A leucine at the very end of the target chain marked this site, offering both a hydrophobic side chain and backbone oxygens for hydrogen bonding. The target was a C-type lectin domain-containing protein from Anas, and its partner was a three-helix minibinder of 66 residues. Nothing was measured experimentally; all structures and binding effects were computed predictions.

Target sequence: MAVCLSVCLSADGGGCELCPVGWTLHRRKCFWVTSKSSSWRESRENCSHQRAQLLVPEDQGELDFLNRVIQKPTRYFWIGLSQPSVGMAWTWLDGSRLDQSRFNLSTPNASGACGALREDRIISETCGSALAWICQKEAVLL

Starting binder: SVRAFIKRALAIVRARAKKGTKKSRRKIKRALKYLKEQRELHKEDGEDDKLFKKAIKEVKYRLRHA

A model of the two together, with the target as the first chain:
């Protein structure tokens, strides 16, 4: 599947949506899918160094898009989801709670407290595990 | 690549500069800010830094003459 660097809307009404070097554009958001692996905390810090944050998907369609672009069915990617402590709600980095009815979920890992993406599904995994990760940021409108 | 990103950004700036409107000038200013941010993220690569520096110089010129 082709990876877009920029999209221009109309000459009068929109502008051109632009992502950083090496990032993928989709629906006004830029995504960076890493090949390197780190813990969940280190991955979050790495996104911040790019003036971005770990993925907080808007809907399942965004995850489906990423699955099609990544085409790595055995790889796991950290996303911006965690559980502060056992028994507490799973929470996105934007503060919202995970609505389990809105996303494809895999069988939870009983020991995991951090969220990751595998294919089009959200899974739980031990936060110290070394996984690749996905950063997001808003596309720049020029 | 950095070259491709810069080529695309400059193409947009050049088109905006031809219009000479208040809206177009704001978009050129936004592009300048964006290039500076990207330069900072790539400054440890000397060749990338030079490419960004040259691009920023052109955008500043375009902004003055838009």
């Amino acid at each position: 599947m082709a990876v877009c660097l920029s999209v221009c809307l109309s000459a009068d009404g929109g502008g051109c949506e632009l992502c950083p070097v090496g990032w993928t554009l989709h629906r006004r958001k830029c995504f960076w899918v890493t090949s390197k692996s780190s813990s969940w905390r280190e991955s979050r810090e790495n996104c911040s160094h790019q003036r971005a944050q770990l993925l907080v998907p808007e809907d399942q369609g965004e995850l489906d898009f990423l699955n099609r672009v990544i085409q790595k069915p055995t790889r796991y990617f950290w996303i911006g989801l965690s559980q502060p402590s056992v028994g507490m709600a799973w929470t996105w980095l934007d503060g919202s709670r995970l609505d389990q009815s809105r996303f494809n979920l895999s069988t939870p890992n009983a020991s995991g407290a951090c969220g990751a993406l595998r294919e089009d599904r959200i899974i739980s995994e031990t936060c110290g595990s070394a996984l690749a990760w996905i950063c997001q940021k808003e596309a720049v409108l020029l | 690549s950095v070259r491709a990103f810069i080529k695309r950004a400059l193409a947009i700036v050049r088109a905006r500069a031809k219009k000479g409107t208040k809206k177009s000038r704001r978009k050129i200013k936004r592009a300048l800010k964006y290039l500076k941010e990207q330069r900072e993220l790539h400054k440890e690569d000397g060749e990338d830094d030079k490419l960004f520096k040259k691009a920023i110089k052109e955008v500043k010129y375009r902004l003055r003459h838009a």

In the starting model that leucine, L142, lay among binder residues I12, K27, R30 and A31, while the binder's R16 hydrogen-bonded to its backbone. Binder residues V2, F5, Y34 and Q38 covered a neighboring patch formed by the target's L18, P20 and V21. Each variant was compared with the working design, the best one found up to that point.

Predicted affinity after I12M, in the binder's first helix, stood below that of the starting design. Isoleucine had rested against target C16 and L142, whereas the variant could not be placed reliably. A compact, branched side chain may have suited this spot better than a flexible one.

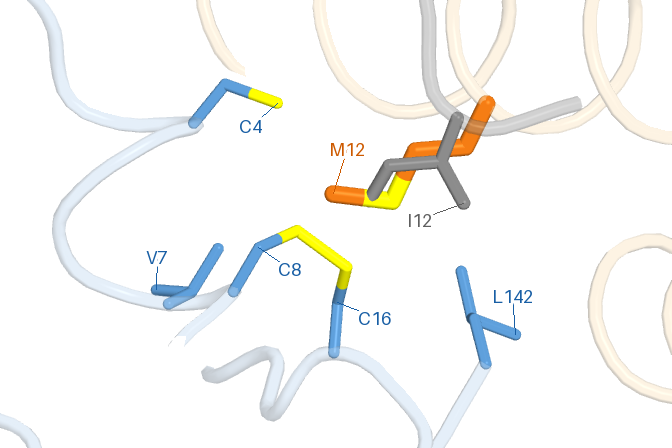
Binder substitution I12M is shown with target C4, V7, C8, C16 and L142, the old side chain in gray, the new one in orange and target residues in blue. In every panel, a dashed line is a polar contact in that particular model; the discussion ignores those that don't recur across predictions.

S1A at the binder's amino terminus, together with H42L in its second helix, seemed to hurt predicted binding. Both original residues had only grazed target V21, and the variant's position on the target was uncertain, so the contacts left the loss unexplained.

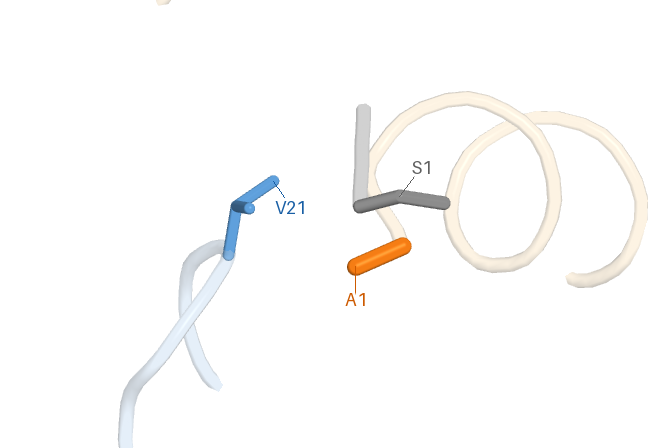
S1A is shown near target V21, with the variant laid onto the earlier design's pose.

With V59A in the third helix, computed binding improved greatly. Neither valine nor alanine held any lasting contact with the target, so the smaller residue may have acted by changing how the helices settled together. Binder F5 gained contact with target C19. Binder R8 gave up its hydrogen bond to target S6 for one to the backbone of E17 and leaned on L18, while binder Y34 lost its bond to the L18 backbone. V59A entered the working design.

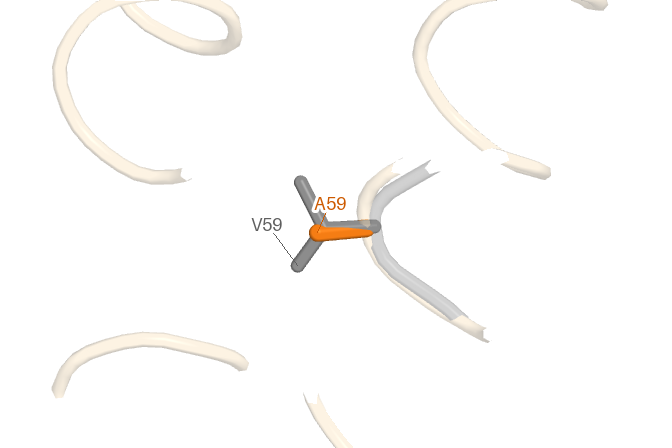
V59A is shown with the old binder laid onto the new pose and no target residue near enough to draw.

K23R and Y34F, both in the second helix, made the modelled binder stickier toward the target. Lysine had merely brushed target A11 and G13, but arginine hydrogen-bonded to the G13 backbone. Phenylalanine covered target L18, C19, P20 and V140 just as tyrosine had, suggesting that this nonpolar surface had no need of the hydroxyl. Both substitutions were carried forward, though neither could be credited alone.

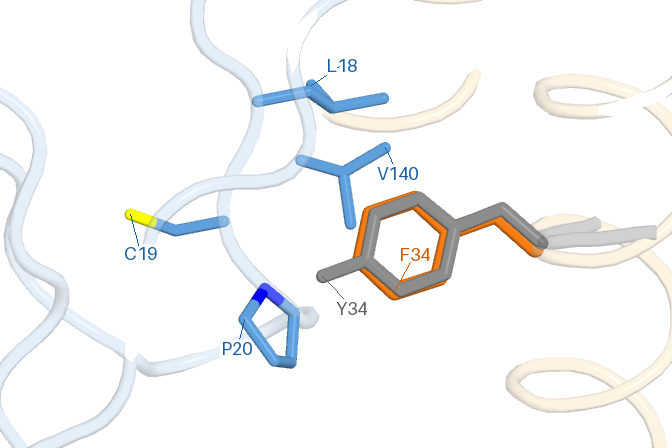
Y34F is shown with target L18, C19, P20 and V140.

After R16L and K19Q in the first helix, predicted affinity fell below that of the working design. Arginine had lain against target L9 and bonded to the L142 backbone, and leucine did neither. Glutamine reached L9 more fully than lysine had, adding packing and a backbone hydrogen bond, and binder R8 formed a salt bridge with target E17. These gains apparently could not offset the losses, which included binder F5's contacts with target L18 and P20.

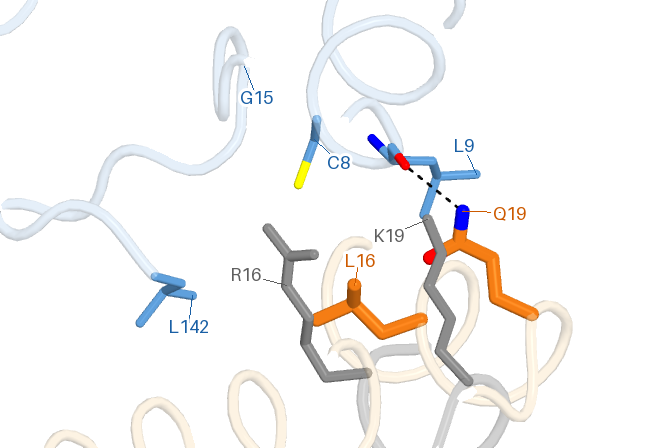
R16L and K19Q are shown with target C8, L9, G15 and L142.

A15G in the first helix and F52L in the third appeared to hurt computed binding severely. Glycine kept little of alanine's contact with target L9, and leucine lost phenylalanine's faint touch on V21. Binder F5 also left target C19 and P20. Glycine may have loosened its helix, or leucine may have disturbed the bundle; the pair did not distinguish these possibilities.

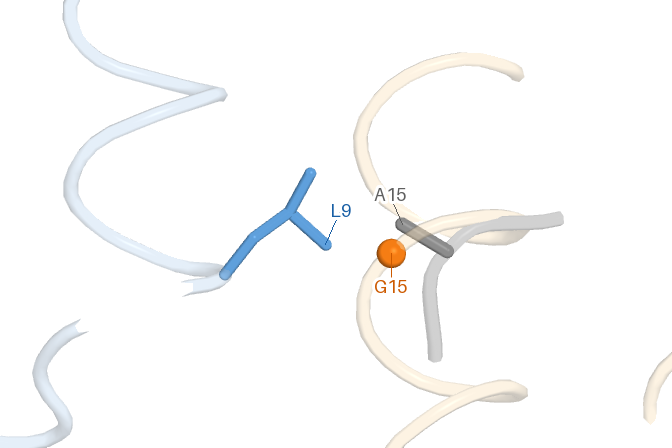
A15G is shown beside target L9.

With R16L alone, predicted binding worsened. Leucine this time kept contact with target L9, but its side chain could not hydrogen-bond to L142. The bonds from binder R23 and K27 to target G13 and G14 also disappeared. Hydrophobic contact seemed to supply only part of what arginine had offered.

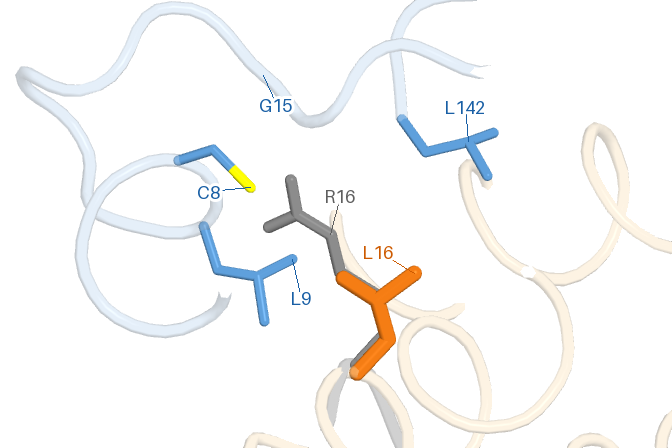
R16L is shown with target C8, L9, G15 and L142.

F34V left the binder far less sticky in the prediction. Valine still met target L18 and V140 but no longer reached C19 and P20. The patch probably called for a broad ring, and valine is also less comfortable in a helix.

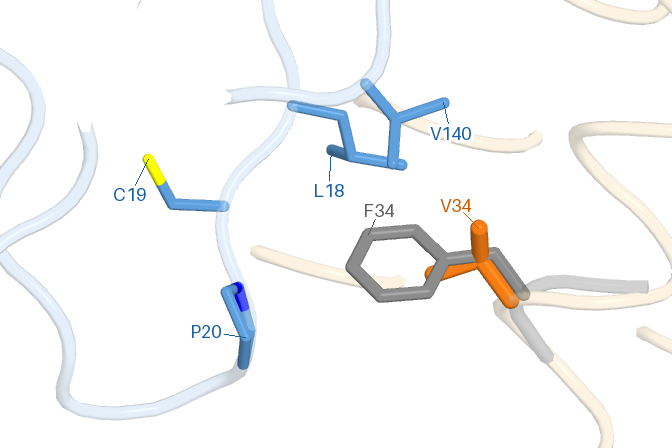
F34V is shown with target L18, C19, P20 and V140.

Expected affinity after R23Q and K27L, in the second helix, stood below that of the working design. Glutamine lost arginine's bond to target G13. Leucine preserved lysine's packing against target L142 but not its hydrogen bonds to the G14 and L141 backbones. Together the changes suggested that these backbone oxygens favored long, positively charged donors.

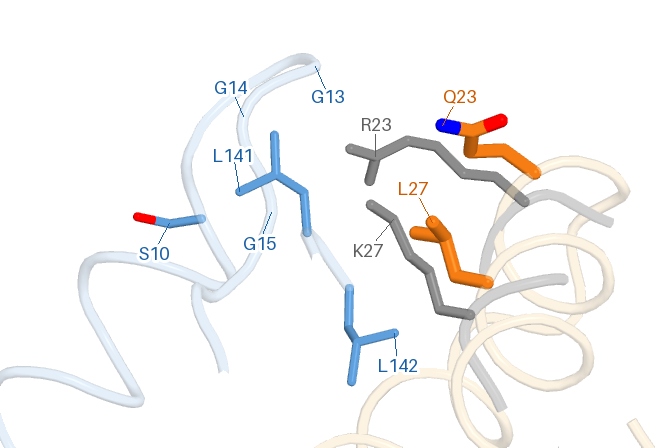
K27L and R23Q are shown with target S10, G13, G14, G15, L141 and L142.

R16N seemed to damage predicted binding badly. No dependable arrangement of the complex emerged. Although asparagine can donate hydrogen bonds, it is uncharged and was probably too short to span target L9 and L142 as arginine had.

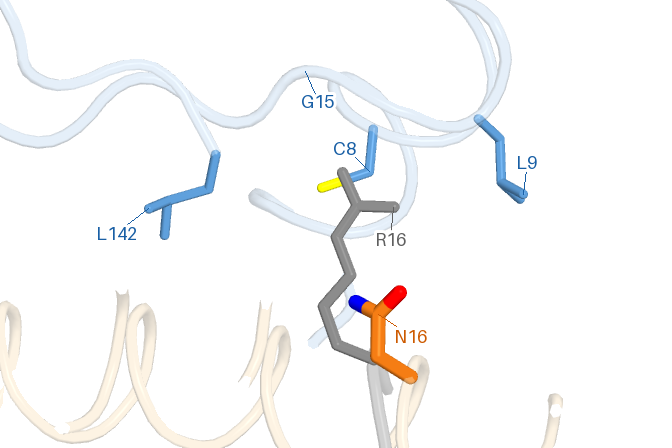
R16N is shown with target C8, L9, G15 and L142.

With K27R, computed binding worsened sharply. Arginine retained the positive charge and the contact with target L142, yet lost the backbone bonds to G14 and L141. Farther away, binder R8 switched from target E17 back to S6. Lysine's small ammonium group may have fitted between backbone oxygens where the broad guanidinium could not.

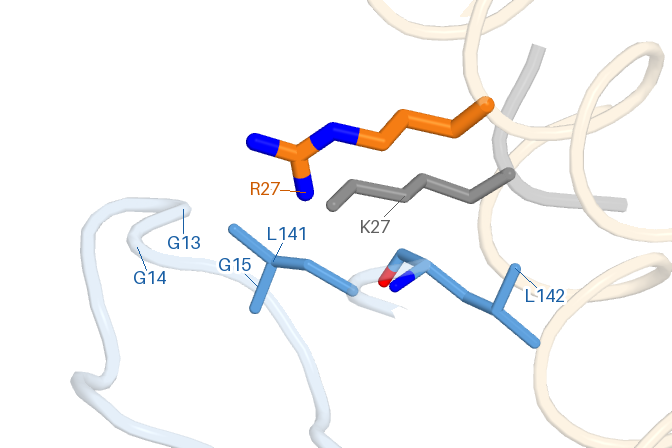
K27R is shown with target G13, G14, G15, L141 and L142.

R23E rendered the modelled binder less sticky. The bond to target G13 vanished, as did binder R8's contacts with target E17 and L18. A carboxylate has no hydrogen to offer a backbone carbonyl, which plausibly accounted for part of the loss.

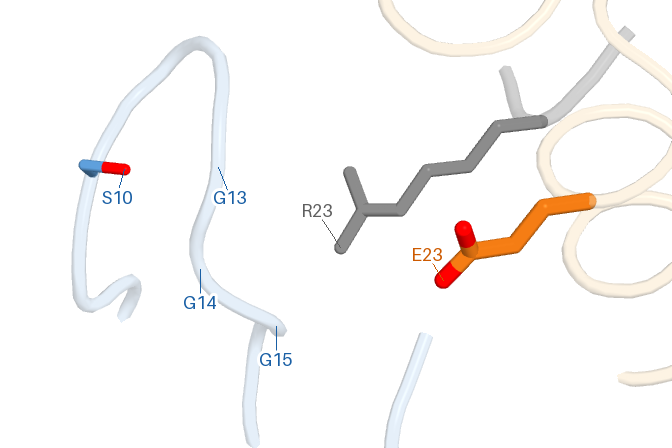
R23E is shown with target S10, G13, G14 and G15.

Predicted affinity after A9F, in the first helix, lay far below that of the working design. Alanine had scarcely reached target L18, whereas phenylalanine pressed against both L18 and L142. However, the binder shifted, and its F5 came away from target L18, C19 and P20. The added bulk apparently won new contacts by displacing better ones.

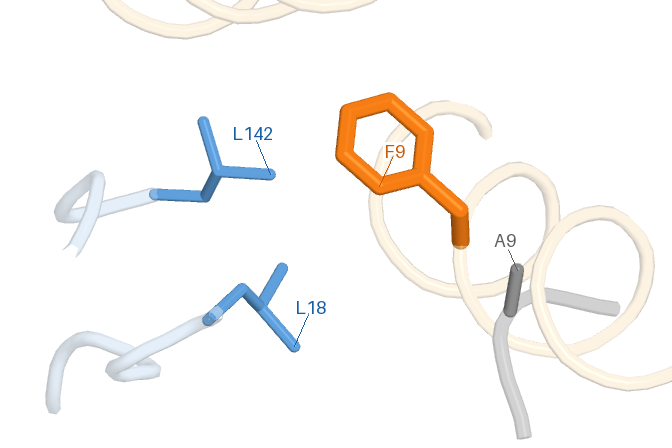
A9F is shown with target L18 and L142.

A11G and K19Q, both in the first helix, seemed to matter little for predicted binding. Glycine skimmed target L5 as alanine had, and glutamine again hydrogen-bonded to the L9 backbone. That peripheral bond may have been worth little, or a cost from glycine may have cancelled it.

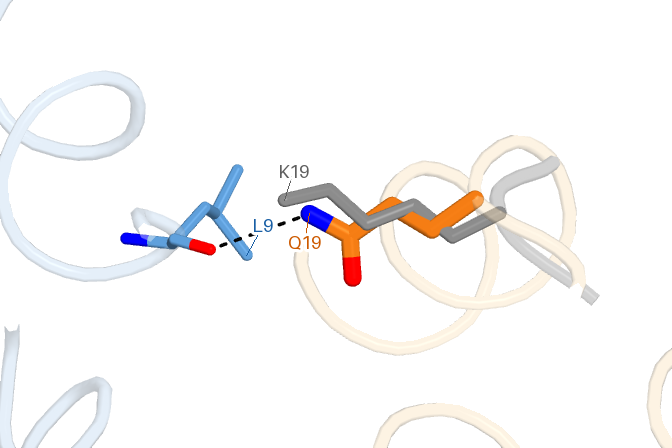
K19Q is shown beside target L9.

With F34L and F52L, computed binding became much worse. The rings that had covered target L18, C19, P20 and V140 and grazed V21 were both gone, and the binder could not be positioned with confidence. The result was consistent with a preference for an aromatic residue at binder position 34, but F52L, present in an earlier large loss, could also have been responsible.

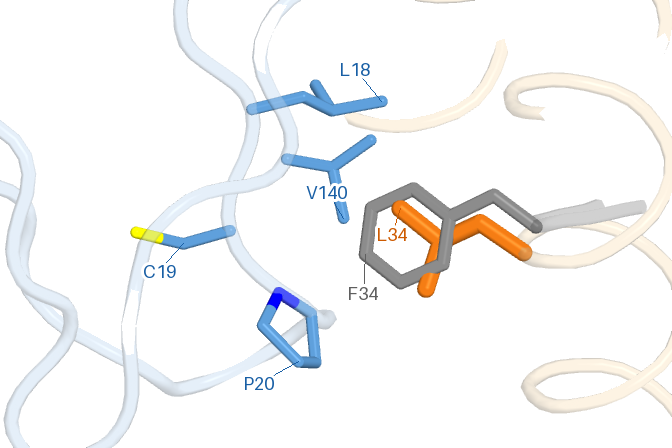
F34L is shown with target L18, C19, P20 and V140.

K19L and H42V left the binder about as sticky as before in the prediction. Leucine lost lysine's glancing contact with target L9, and valine lost the packing that histidine made against V21 in the working design. Both contacts appeared dispensable, and the working design was retained.

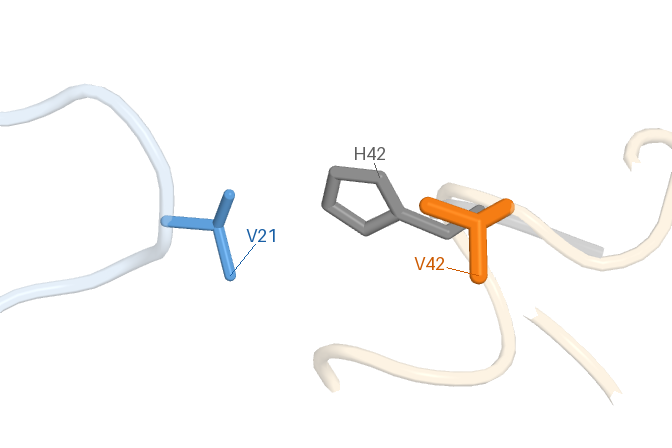
H42V is shown beside target V21.

Expected affinity after A31P stood far below that of the working design. Alanine had sat against target L142 from the middle of the second helix, and the variant yielded no reliable complex. Proline lacks the backbone hydrogen that a helix needs and probably distorted the segment carrying binder K27, R30 and F34.

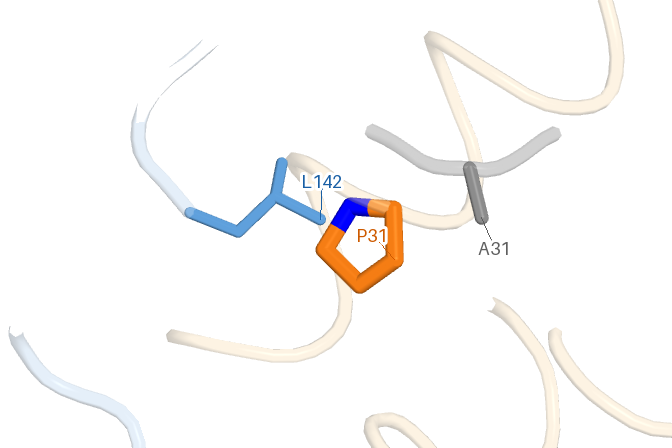
A31P is shown beside target L142.

The best design overall combined V59A, K23R and Y34F. It was predicted to bind far better than the starting binder, and its interface was modelled with confidence.

Final binder: SVRAFIKRALAIVRARAKKGTKRSRRKIKRALKFLKEQRELHKEDGEDDKLFKKAIKEAKYRLRHA

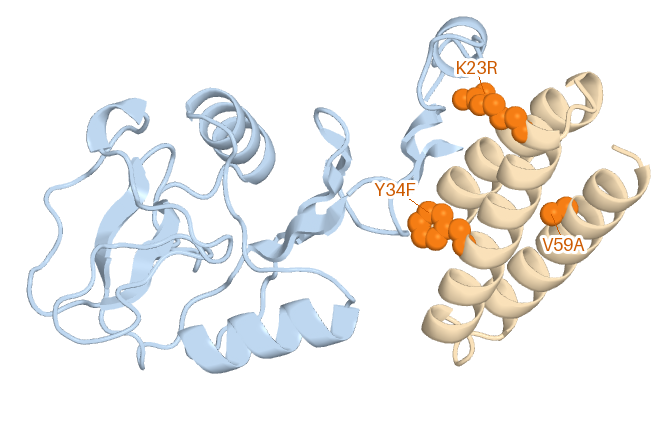
The final complex is shown with the target in pale blue, the binder in pale orange and the side chains changed by K23R, Y34F and V59A as orange spheres.

The predictions favored a binder that enclosed the target's terminal L142 with a branched I12, a small A31 and the aliphatic stems of K27 and R30. They favored aromatic rings at binder positions 5 and 34 over the target's L18, C19 and P20. Around this packing, positively charged binder side chains bonded to the target's backbone: R8 to E17, R16 to L142, R23 to G13, R30 to L141, and K27, where lysine was preferred even to arginine, to G14 and L141. Away from the interface, alanine was strongly preferred to valine at binder position 59, while positions 11, 19 and 42 tolerated some change. The models argued against bulk at binder position 9, methionine at 12, short or nonpolar residues at 16, negative charge at 23, a small side chain at 34 and proline within the second helix.